# Substitutions in a nanobody against a Pseudomonas phage tail assembly protein

The starting design is a 117-residue nanobody (VHH) with no reliably modelled position on its target, a phage tail assembly protein from Pseudomonas. Every statement about binding comes from a predicted interface, so structures and outcomes alike are computed, not measured.

Target sequence: MNISVNAETYPNERPKWLLVTDSGVTITLSTPSEMNGVKSDKIVMRSPTVREVRACQQAHPNDELAVDAMLFASLASIGENDLMGLTLKDYERVKSGYFRMVEEDDV

Starting design: QLQLVESGGGLVQAGGSMRLSCAASGSISTYSMGWHRQAPGKQRELVAAIQGLLTRYDDSVKGRFTISRDNTKNTVYLQMNSLKVEDTAVYYCARLLRGREYRTYYWGQGTQVTVSS

Backbone model:
């Protein structure tokens, strides 16, 4: 077996607050927040399409933070103001969960 | 065997710019690709990653560094502007394969970046 010596393999542990499925991610918030008029500790984001990502990038061509906020709100079916109401800790959970979702492959 | 070969490093004055390249021996278009750096005596740290159309940056480099890729050349780039002495490190290209049970990093050999005042 010709395995590259420059490869390092680790267990793929997910944080307890993150569930990754074939269709998206579920993020458990540390602080429940009001979203769509309902207090919840969960955000569920579906997987994006290329069209959706490009649309957000075109709307905010020089502002990656604005792209992320627009995209996450759309994928979660919540308002951008709902995202802005999260603690910074929980917004980072949303962002990390999104990136993990697009990285994971069924290997 | 996947091979990742970094180039473009060297000596640069603070405030200057530099572009790193990472040529892959195979397709990169479906993988998470990234740049990490390691200063002497410190742990290797993520600098930037690209997956699909989305990018992620360490806070210390936001606004100064830009990761990009050219899938037709199987090459990932790191454009580094407004360089600071603290950016001095060996920069490694990486491919991350993240499965449900295991994640595997494939590392290049590294290229030295030295920022002088």
């Amino acid at each position: 077996m010709n395995i590259s010596v420059n490869a390092e393999t680790y267990p793929n542990e997910r944080p307890k607050w993150l569930l990754v499925t074939d269709s998206g991610v579920t993020i458990t918030l540390s602080t429940p927040s009001e979203m769509n008029g309902v207090k919840s500790d969960k955000i569920v984001m579906r997987s994006p399409t290329v069209r959706e990502v490009r649309a957000c990038q075109q709307a905010h061509p020089n502002d990656e933070l604005a792209v992320d906020a627009m995209l996450f709100a759309s994928l979660a079916s919540i308002g951008e103001n709902d995202l802005m109401g999260l603690t910074l800790k929980d917004y980072e959970r949303v962002k990390s969960g999104y990136f993990r979702m697009v990285e994971e492959d069924d290997v | 065997q996947l091979q990742l070969v970094e180039s473009g490093g060297g000596l640069v004055q603070a405030g200057g710019s530099m572009r790193l390249s990472c040529a892959a021996s195979g397709s990169i278009s479906t993988y998470s690709m990234g740049w990490h750096r390691q200063a002497p005596g410190k742990q290797r740290e993520l600098v930037a990653a690209i997956q699909g159309l989305l990018t992620r940056y360490d806070d210390s480099v936001k606004g100064r560094f830009t990761i990009s890729r050219d899938n037709t050349k199987n090459t990932v780039y790191l454009q580094m502007n407004s360089l600071k002495v603290e950016d001095t490190a060996v920069y490694y290209c990486a491919r991350l394969l993240r499965g449900r049970e295991y994640r595997t990093y494939y590392w290049g050999q590294g290229t030295q970046v030295t920022v002088s005042s």

Residues are numbered sequentially along each chain, not by an antibody scheme.

## L96G and E101K

What do L96G and E101K do in the binder's CDR3?

Prediction: Predicted affinity falls relative to the start. One substitution removes a hydrophobic side chain and the other reverses a charge, but neither design has a dependable pose, so contacts cannot explain the result.

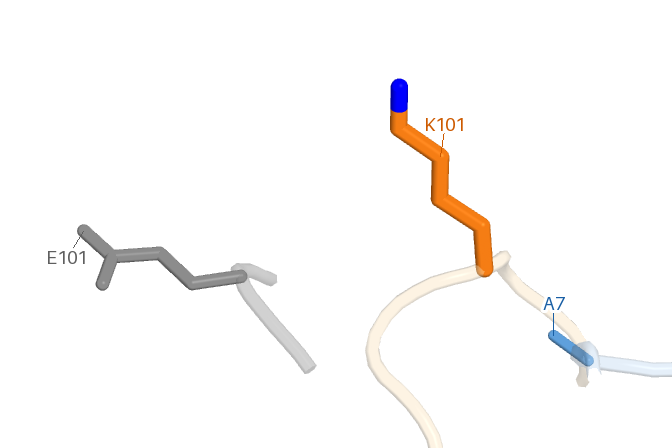
E101K near target A7, with the old binder laid onto the new pose, the old side chain gray, the new one orange and target residues blue. Dashes in these pictures mark polar contacts in a single prediction; a bond that most other predictions lack is treated as absent in the text.

## R98Y, R100G and E101Y

How does the starting design respond to R98Y, R100G and E101Y?

Prediction: This candidate is inferior by the score. Three charged CDR3 residues give way to two aromatics and a glycine, and the binder's placement stays uncertain, leaving no contacts to interpret. The start remains the best design so far.

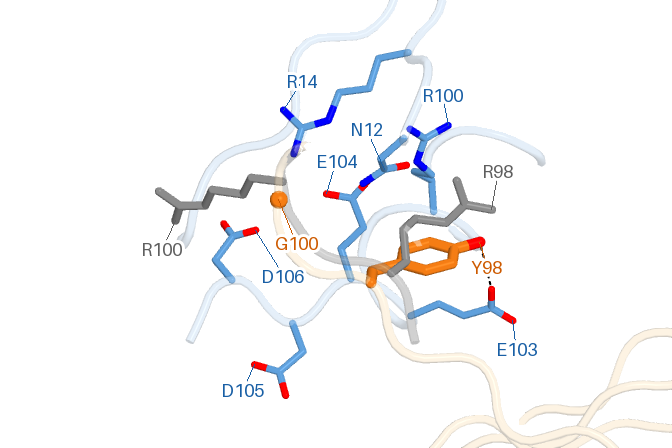
R98Y and R100G with target N12, R14, R100 and E103 to D106.

## R56I and R100K

What happens with R56I in CDR2 and R100K in CDR3?

Prediction: Predicted affinity rises, and both substitutions are carried forward. A defined pose appears, in which binder I56 rests against target F99, a good hydrophobic match. Binder K100 forms a salt bridge with target D106 and a backbone hydrogen bond with target N12. This candidate alone cannot divide the credit between them.

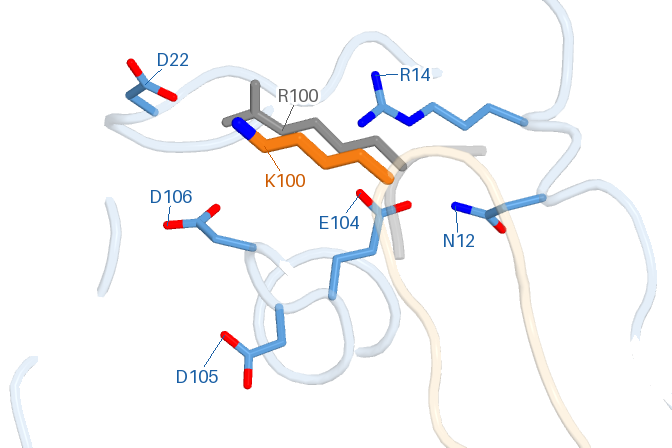
R100K with target N12, R14, D22 and E104 to D106.

## I56R, R98Q and E101H

What follows from I56R together with R98Q and E101H?

Prediction: Predicted affinity increases, making this the best design so far. The restored binder R56 still lies against target F99 and adds a salt bridge with target E103.

Binder Q98 keeps the arginine's hydrogen bonds to target N12 and the D105 backbone. It gives up a salt bridge with target E103, but no longer holds a positive charge beside target R100. Binder H101 keeps the backbone pairing with target N12 and adds packing and a hydrogen bond with target E13, which the former glutamate may have repelled.

Elsewhere, binder G99 and K100 lose backbone hydrogen bonds to target N12, while binder L53 and G99 gain them with target Q57 and R100, respectively. Better charge matching may contribute, though no substitution is isolated.

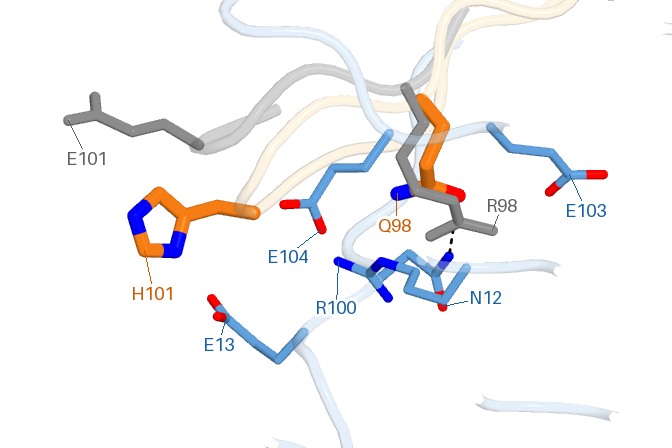
R98Q and E101H with target N12, E13, R100, E103 and E104.

## G99K, K100Q and H101N

How do G99K, K100Q and H101N fare in CDR3?

Prediction: Together they are predicted to weaken binding greatly, and are dropped. Previously, binder G99 and K100 make backbone hydrogen bonds with target R100, and binder H101 engages target N12 and E13. Now no reliable pose remains. The loop may need glycine's flexibility, but any of the three could be responsible.

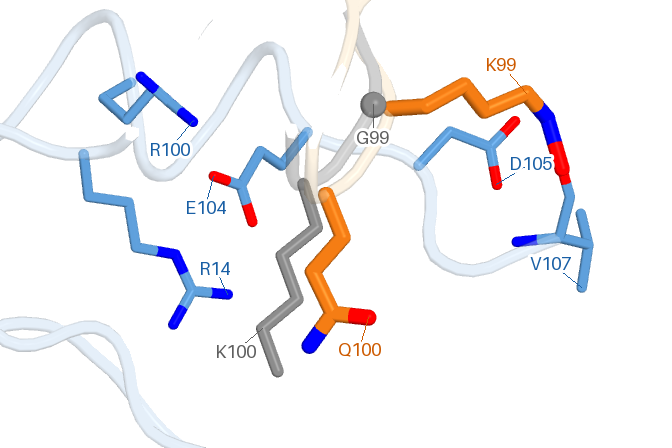
K100Q and G99K with target R14, R100, E104, D105 and V107.

## K100R

What does K100R do on its own?

Prediction: Predicted affinity falls sharply, so lysine stays. Binder K100 lies against target R14 despite their like charges and makes a backbone hydrogen bond with target R100. With arginine, the pose becomes uncertain. Since the charge is unchanged, the bulkier guanidinium group may fit poorly among these target arginines.

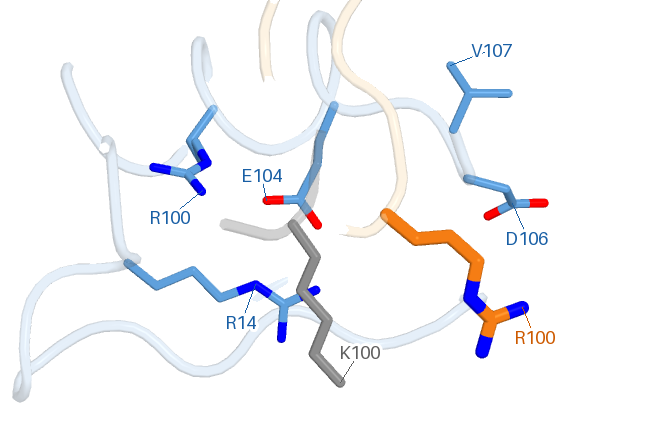
K100R laid onto the earlier pose, with target R14, R100, E104, D106 and V107.

## Y57H

What is the effect of Y57H in CDR2?

Prediction: The candidate is superior by the score and becomes the best design so far. Binder Y57 only packs against target E64, whereas H57 hydrogen-bonds to it through both side-chain and backbone contacts. A smaller polar ring plausibly suits this acidic partner. Meanwhile, target E103 gains a hydrogen bond from binder Q51 and loses its salt bridge with binder R56.

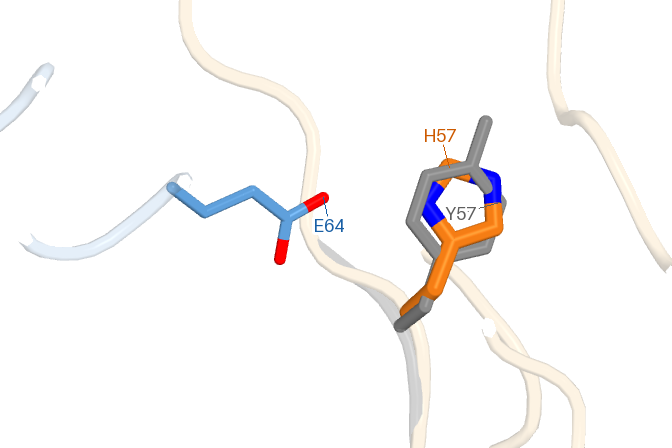
Y57H beside target E64, with the old binder laid onto the new pose.

## Q98Y and H101Y

What comes of placing two tyrosines in CDR3 through Q98Y and H101Y?

Prediction: Predicted affinity is much lower, and neither is kept. The backbone pairings with target D105 and N12 survive. However, binder Y98 loses glutamine's hydrogen bond to target N12 and its packing against target R100 and E104, while binder Y101 loses histidine's contacts with target E13. CDR2 gains some contacts, but binder Q51 loses its bond to target E103. The smaller polar side chains seem better matched to this surface.

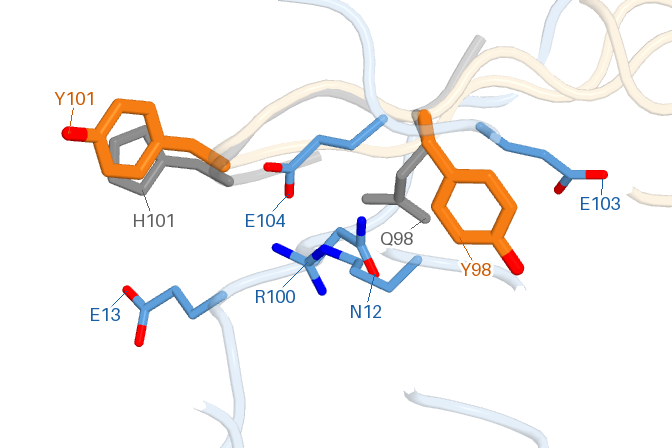
Q98Y and H101Y with target N12, E13, R100, E103 and E104.

## H57Y, Q98Y and H101Y

What if H57Y accompanies Q98Y and H101Y?

Prediction: By the score, this candidate is far inferior to the best design so far. It replaces the side chains that hydrogen-bond to target E64, N12 and E13, and has no settled pose. The previous candidate retains one, suggesting that binder H57 helps anchor the nanobody when CDR3 fits poorly.

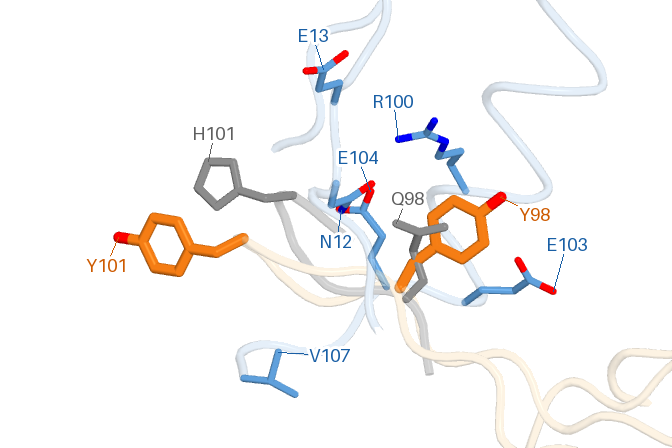
Q98Y and H101Y with target N12, E13, R100, E103, E104 and V107.

## Q51R

How does Q51R in CDR2 affect the design?

Prediction: Predicted affinity decreases steeply, so glutamine remains. Binder Q51 touches target F99 and hydrogen-bonds to target E103, whereas the arginine candidate cannot be placed reliably. Arginine could in principle pair with that glutamate, but it may be too long for the space.

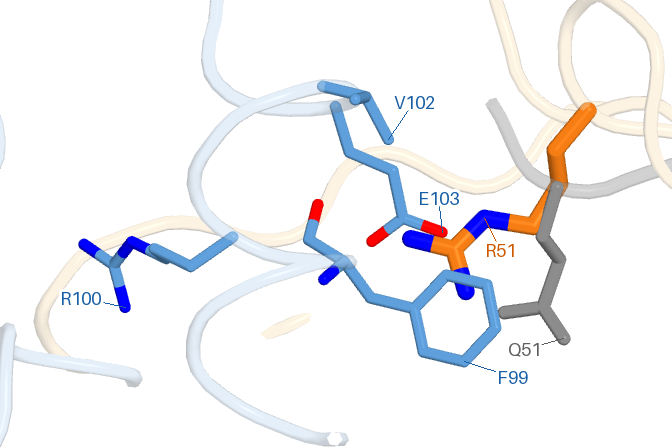
Q51R laid onto the earlier pose, with target F99, R100, V102 and E103.

## Q98R, K100R and H101Y

What results from combining Q98R, K100R and H101Y?

Prediction: The combination is predicted to weaken binding severely and is discarded. The old side chains contact target N12, E13, R14 and R100, and the new ones yield no dependable pose. K100R alone has a similar effect in an earlier design, so the part played by the other two is unclear.

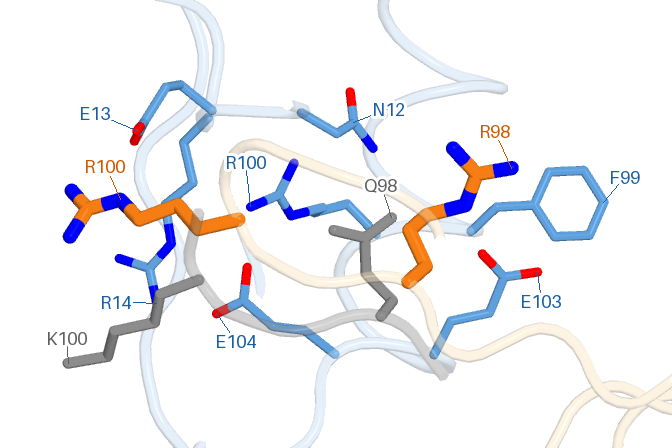
K100R and Q98R laid onto the earlier pose, with target N12 to R14, F99, R100, E103 and E104.

## Y31H, Q98K and G99T

How does Y31H in CDR1 fare alongside Q98K and G99T in CDR3?

Prediction: Predicted affinity is far lower, and none is retained. Binder Y31 only grazes target D105, while binder Q98 and G99 both contact target R100. After substitution the pose is unresolved. Lysine may repel that arginine, or threonine may constrain the loop, but the effects cannot be separated.

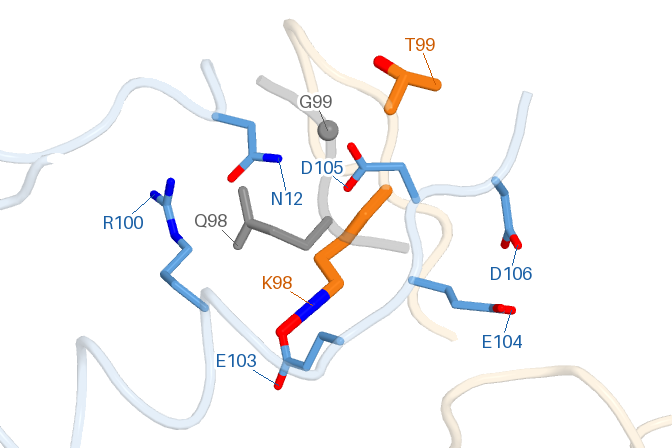
Q98K and G99T with target N12, R100 and E103 to D106.

## R56D

What does reversing a CDR2 charge through R56D do?

Prediction: Predicted affinity falls a long way, and arginine stays. In the best design so far, binder R56 forms a salt bridge with target D68, and aspartate leaves no trustworthy pose. Neutral isoleucine supports a pose in an earlier candidate, so repulsion from target D68 and E64 may matter beyond the lost bridge.

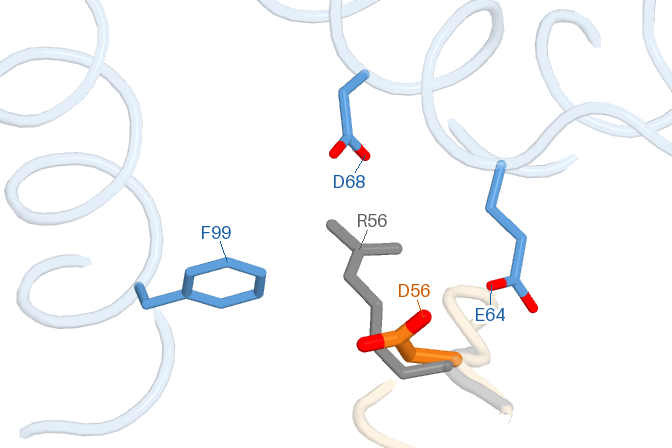
R56D laid onto the earlier pose, with target E64, D68 and F99.

## H57N and K100Y

Where do H57N and K100Y leave the design?

Prediction: The candidate is markedly inferior by the score and is set aside. Binder H57 bonds to target E64 and binder K100 to target R100 beforehand, but afterwards the placement is uncertain. Asparagine may not reproduce histidine's geometry, or tyrosine may be too bulky at binder position 100, as arginine seems to be.

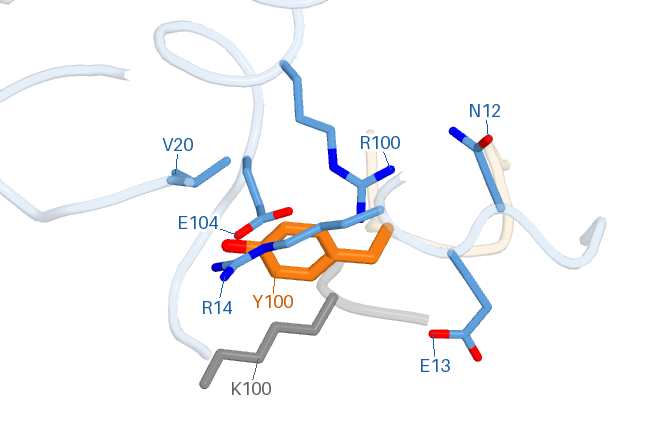
K100Y laid onto the earlier pose, with target N12 to R14, V20, R100 and E104.

## G52A and L96Y

What do G52A in CDR2 and L96Y in CDR3 do together?

Prediction: They are predicted to strengthen binding, and both are carried forward. Binder G52 only brushes target V102 and E103, whereas A52 nestles against target Y98, F99 and V102 and makes a backbone hydrogen bond with that tyrosine. Binder L54 also gains contact with target F72. Binder L96 scarcely reaches target E103, and Y96 has no consistent target contact. Filling the hydrophobic patch with a methyl group is the likelier explanation, though neither substitution is tested alone.

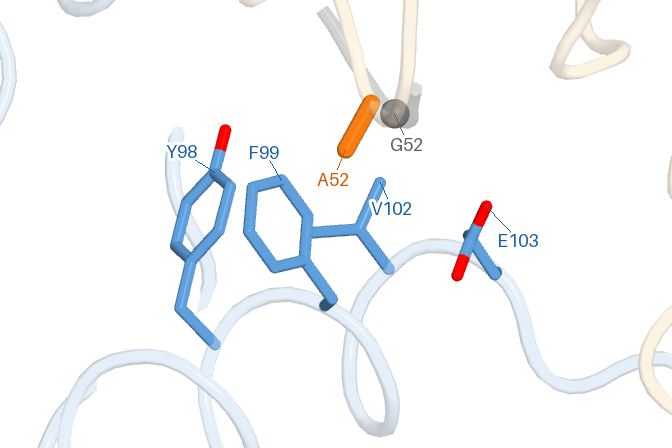
G52A with target Y98, F99, V102 and E103.

## S32P

How does CDR1 respond to S32P?

Prediction: Predicted affinity decreases greatly, so serine is kept. Binder S32 hydrogen-bonds to target E103, while proline, which cannot donate a hydrogen bond, hardly touches it. The pose shifts, and despite new packing around target E103, binder L54 loses contact with target L71 and binder Q98 loses its bond to target N12. The missing donor and proline's rigid backbone may both contribute.

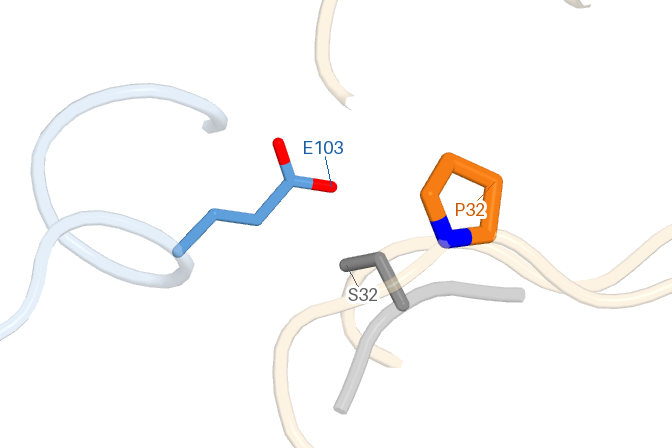
S32P beside target E103.

## T104I

What changes with T104I in CDR3?

Prediction: Predicted affinity is much lower, and threonine stays. Binder T104 hydrogen-bonds to target T9, in a stretch where CDR3 pairs with a target strand. Isoleucine is similarly branched but lacks the hydroxyl, and gives no reliable pose. That polar contact may help align the strands.

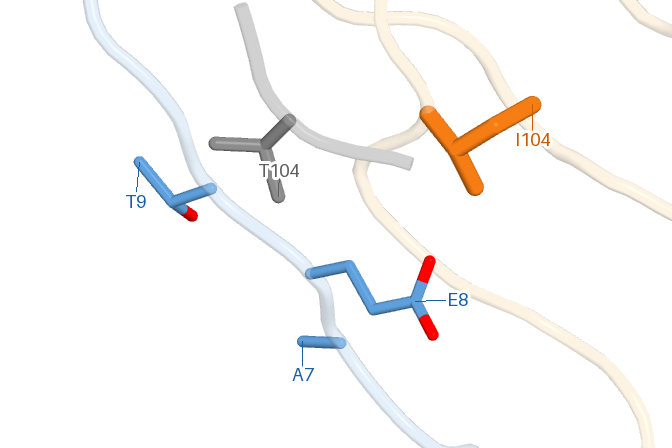
T104I laid onto the earlier pose, with target A7, E8 and T9.

## The resulting design

The overall best is the candidate that adds G52A and L96Y. It differs from the start by G52A, Y57H, L96Y, R98Q, R100K and E101H, with far higher predicted affinity and a confidently modelled interface.

Final design: QLQLVESGGGLVQAGGSMRLSCAASGSISTYSMGWHRQAPGKQRELVAAIQALLTRHDDSVKGRFTISRDNTKNTVYLQMNSLKVEDTAVYYCARYLQGKHYRTYYWGQGTQVTVSS

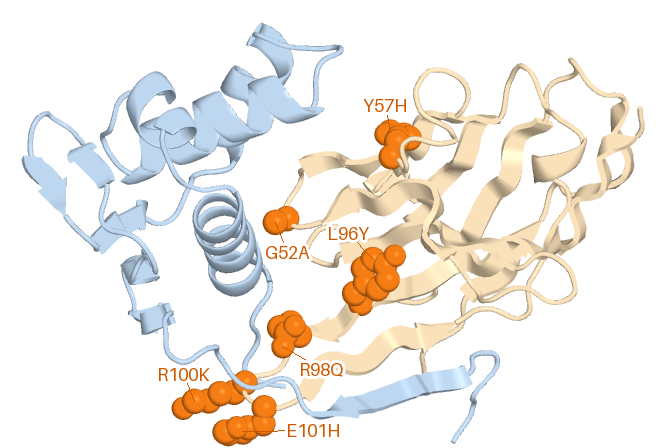
The whole final complex, with the target pale blue, the binder pale orange and side chains that differ from the start as orange spheres.

## What does this target want from a binder?

The predictions favor a binder whose H101, R103, Y105 and W107 pair backbone to backbone with target N12, Y10, E8 and N6, supported by a hydroxyl at binder position 104. Earlier in CDR3, they favor neutral, polar Q98, flexible G99, lysine at 100 and a histidine at 101 that reaches target E13.

On the target's helices, they favor small, hydrophobic binder A52 and aliphatic L54 against the patch around target Y98 and F99. The surrounding acids are best met by donors or positive charge: binder S32, Q51 and R103 for target E103, binder T55 and H57 for target E64, and binder R56 for target D68.

As single substitutions in the binder, the predictions disfavor proline at 32, arginine at 51 or 100, aspartate at 56 and isoleucine at 104. They also disfavor paired tyrosines at 98 and 101 and larger residues at 99, though that evidence comes only from combined substitutions.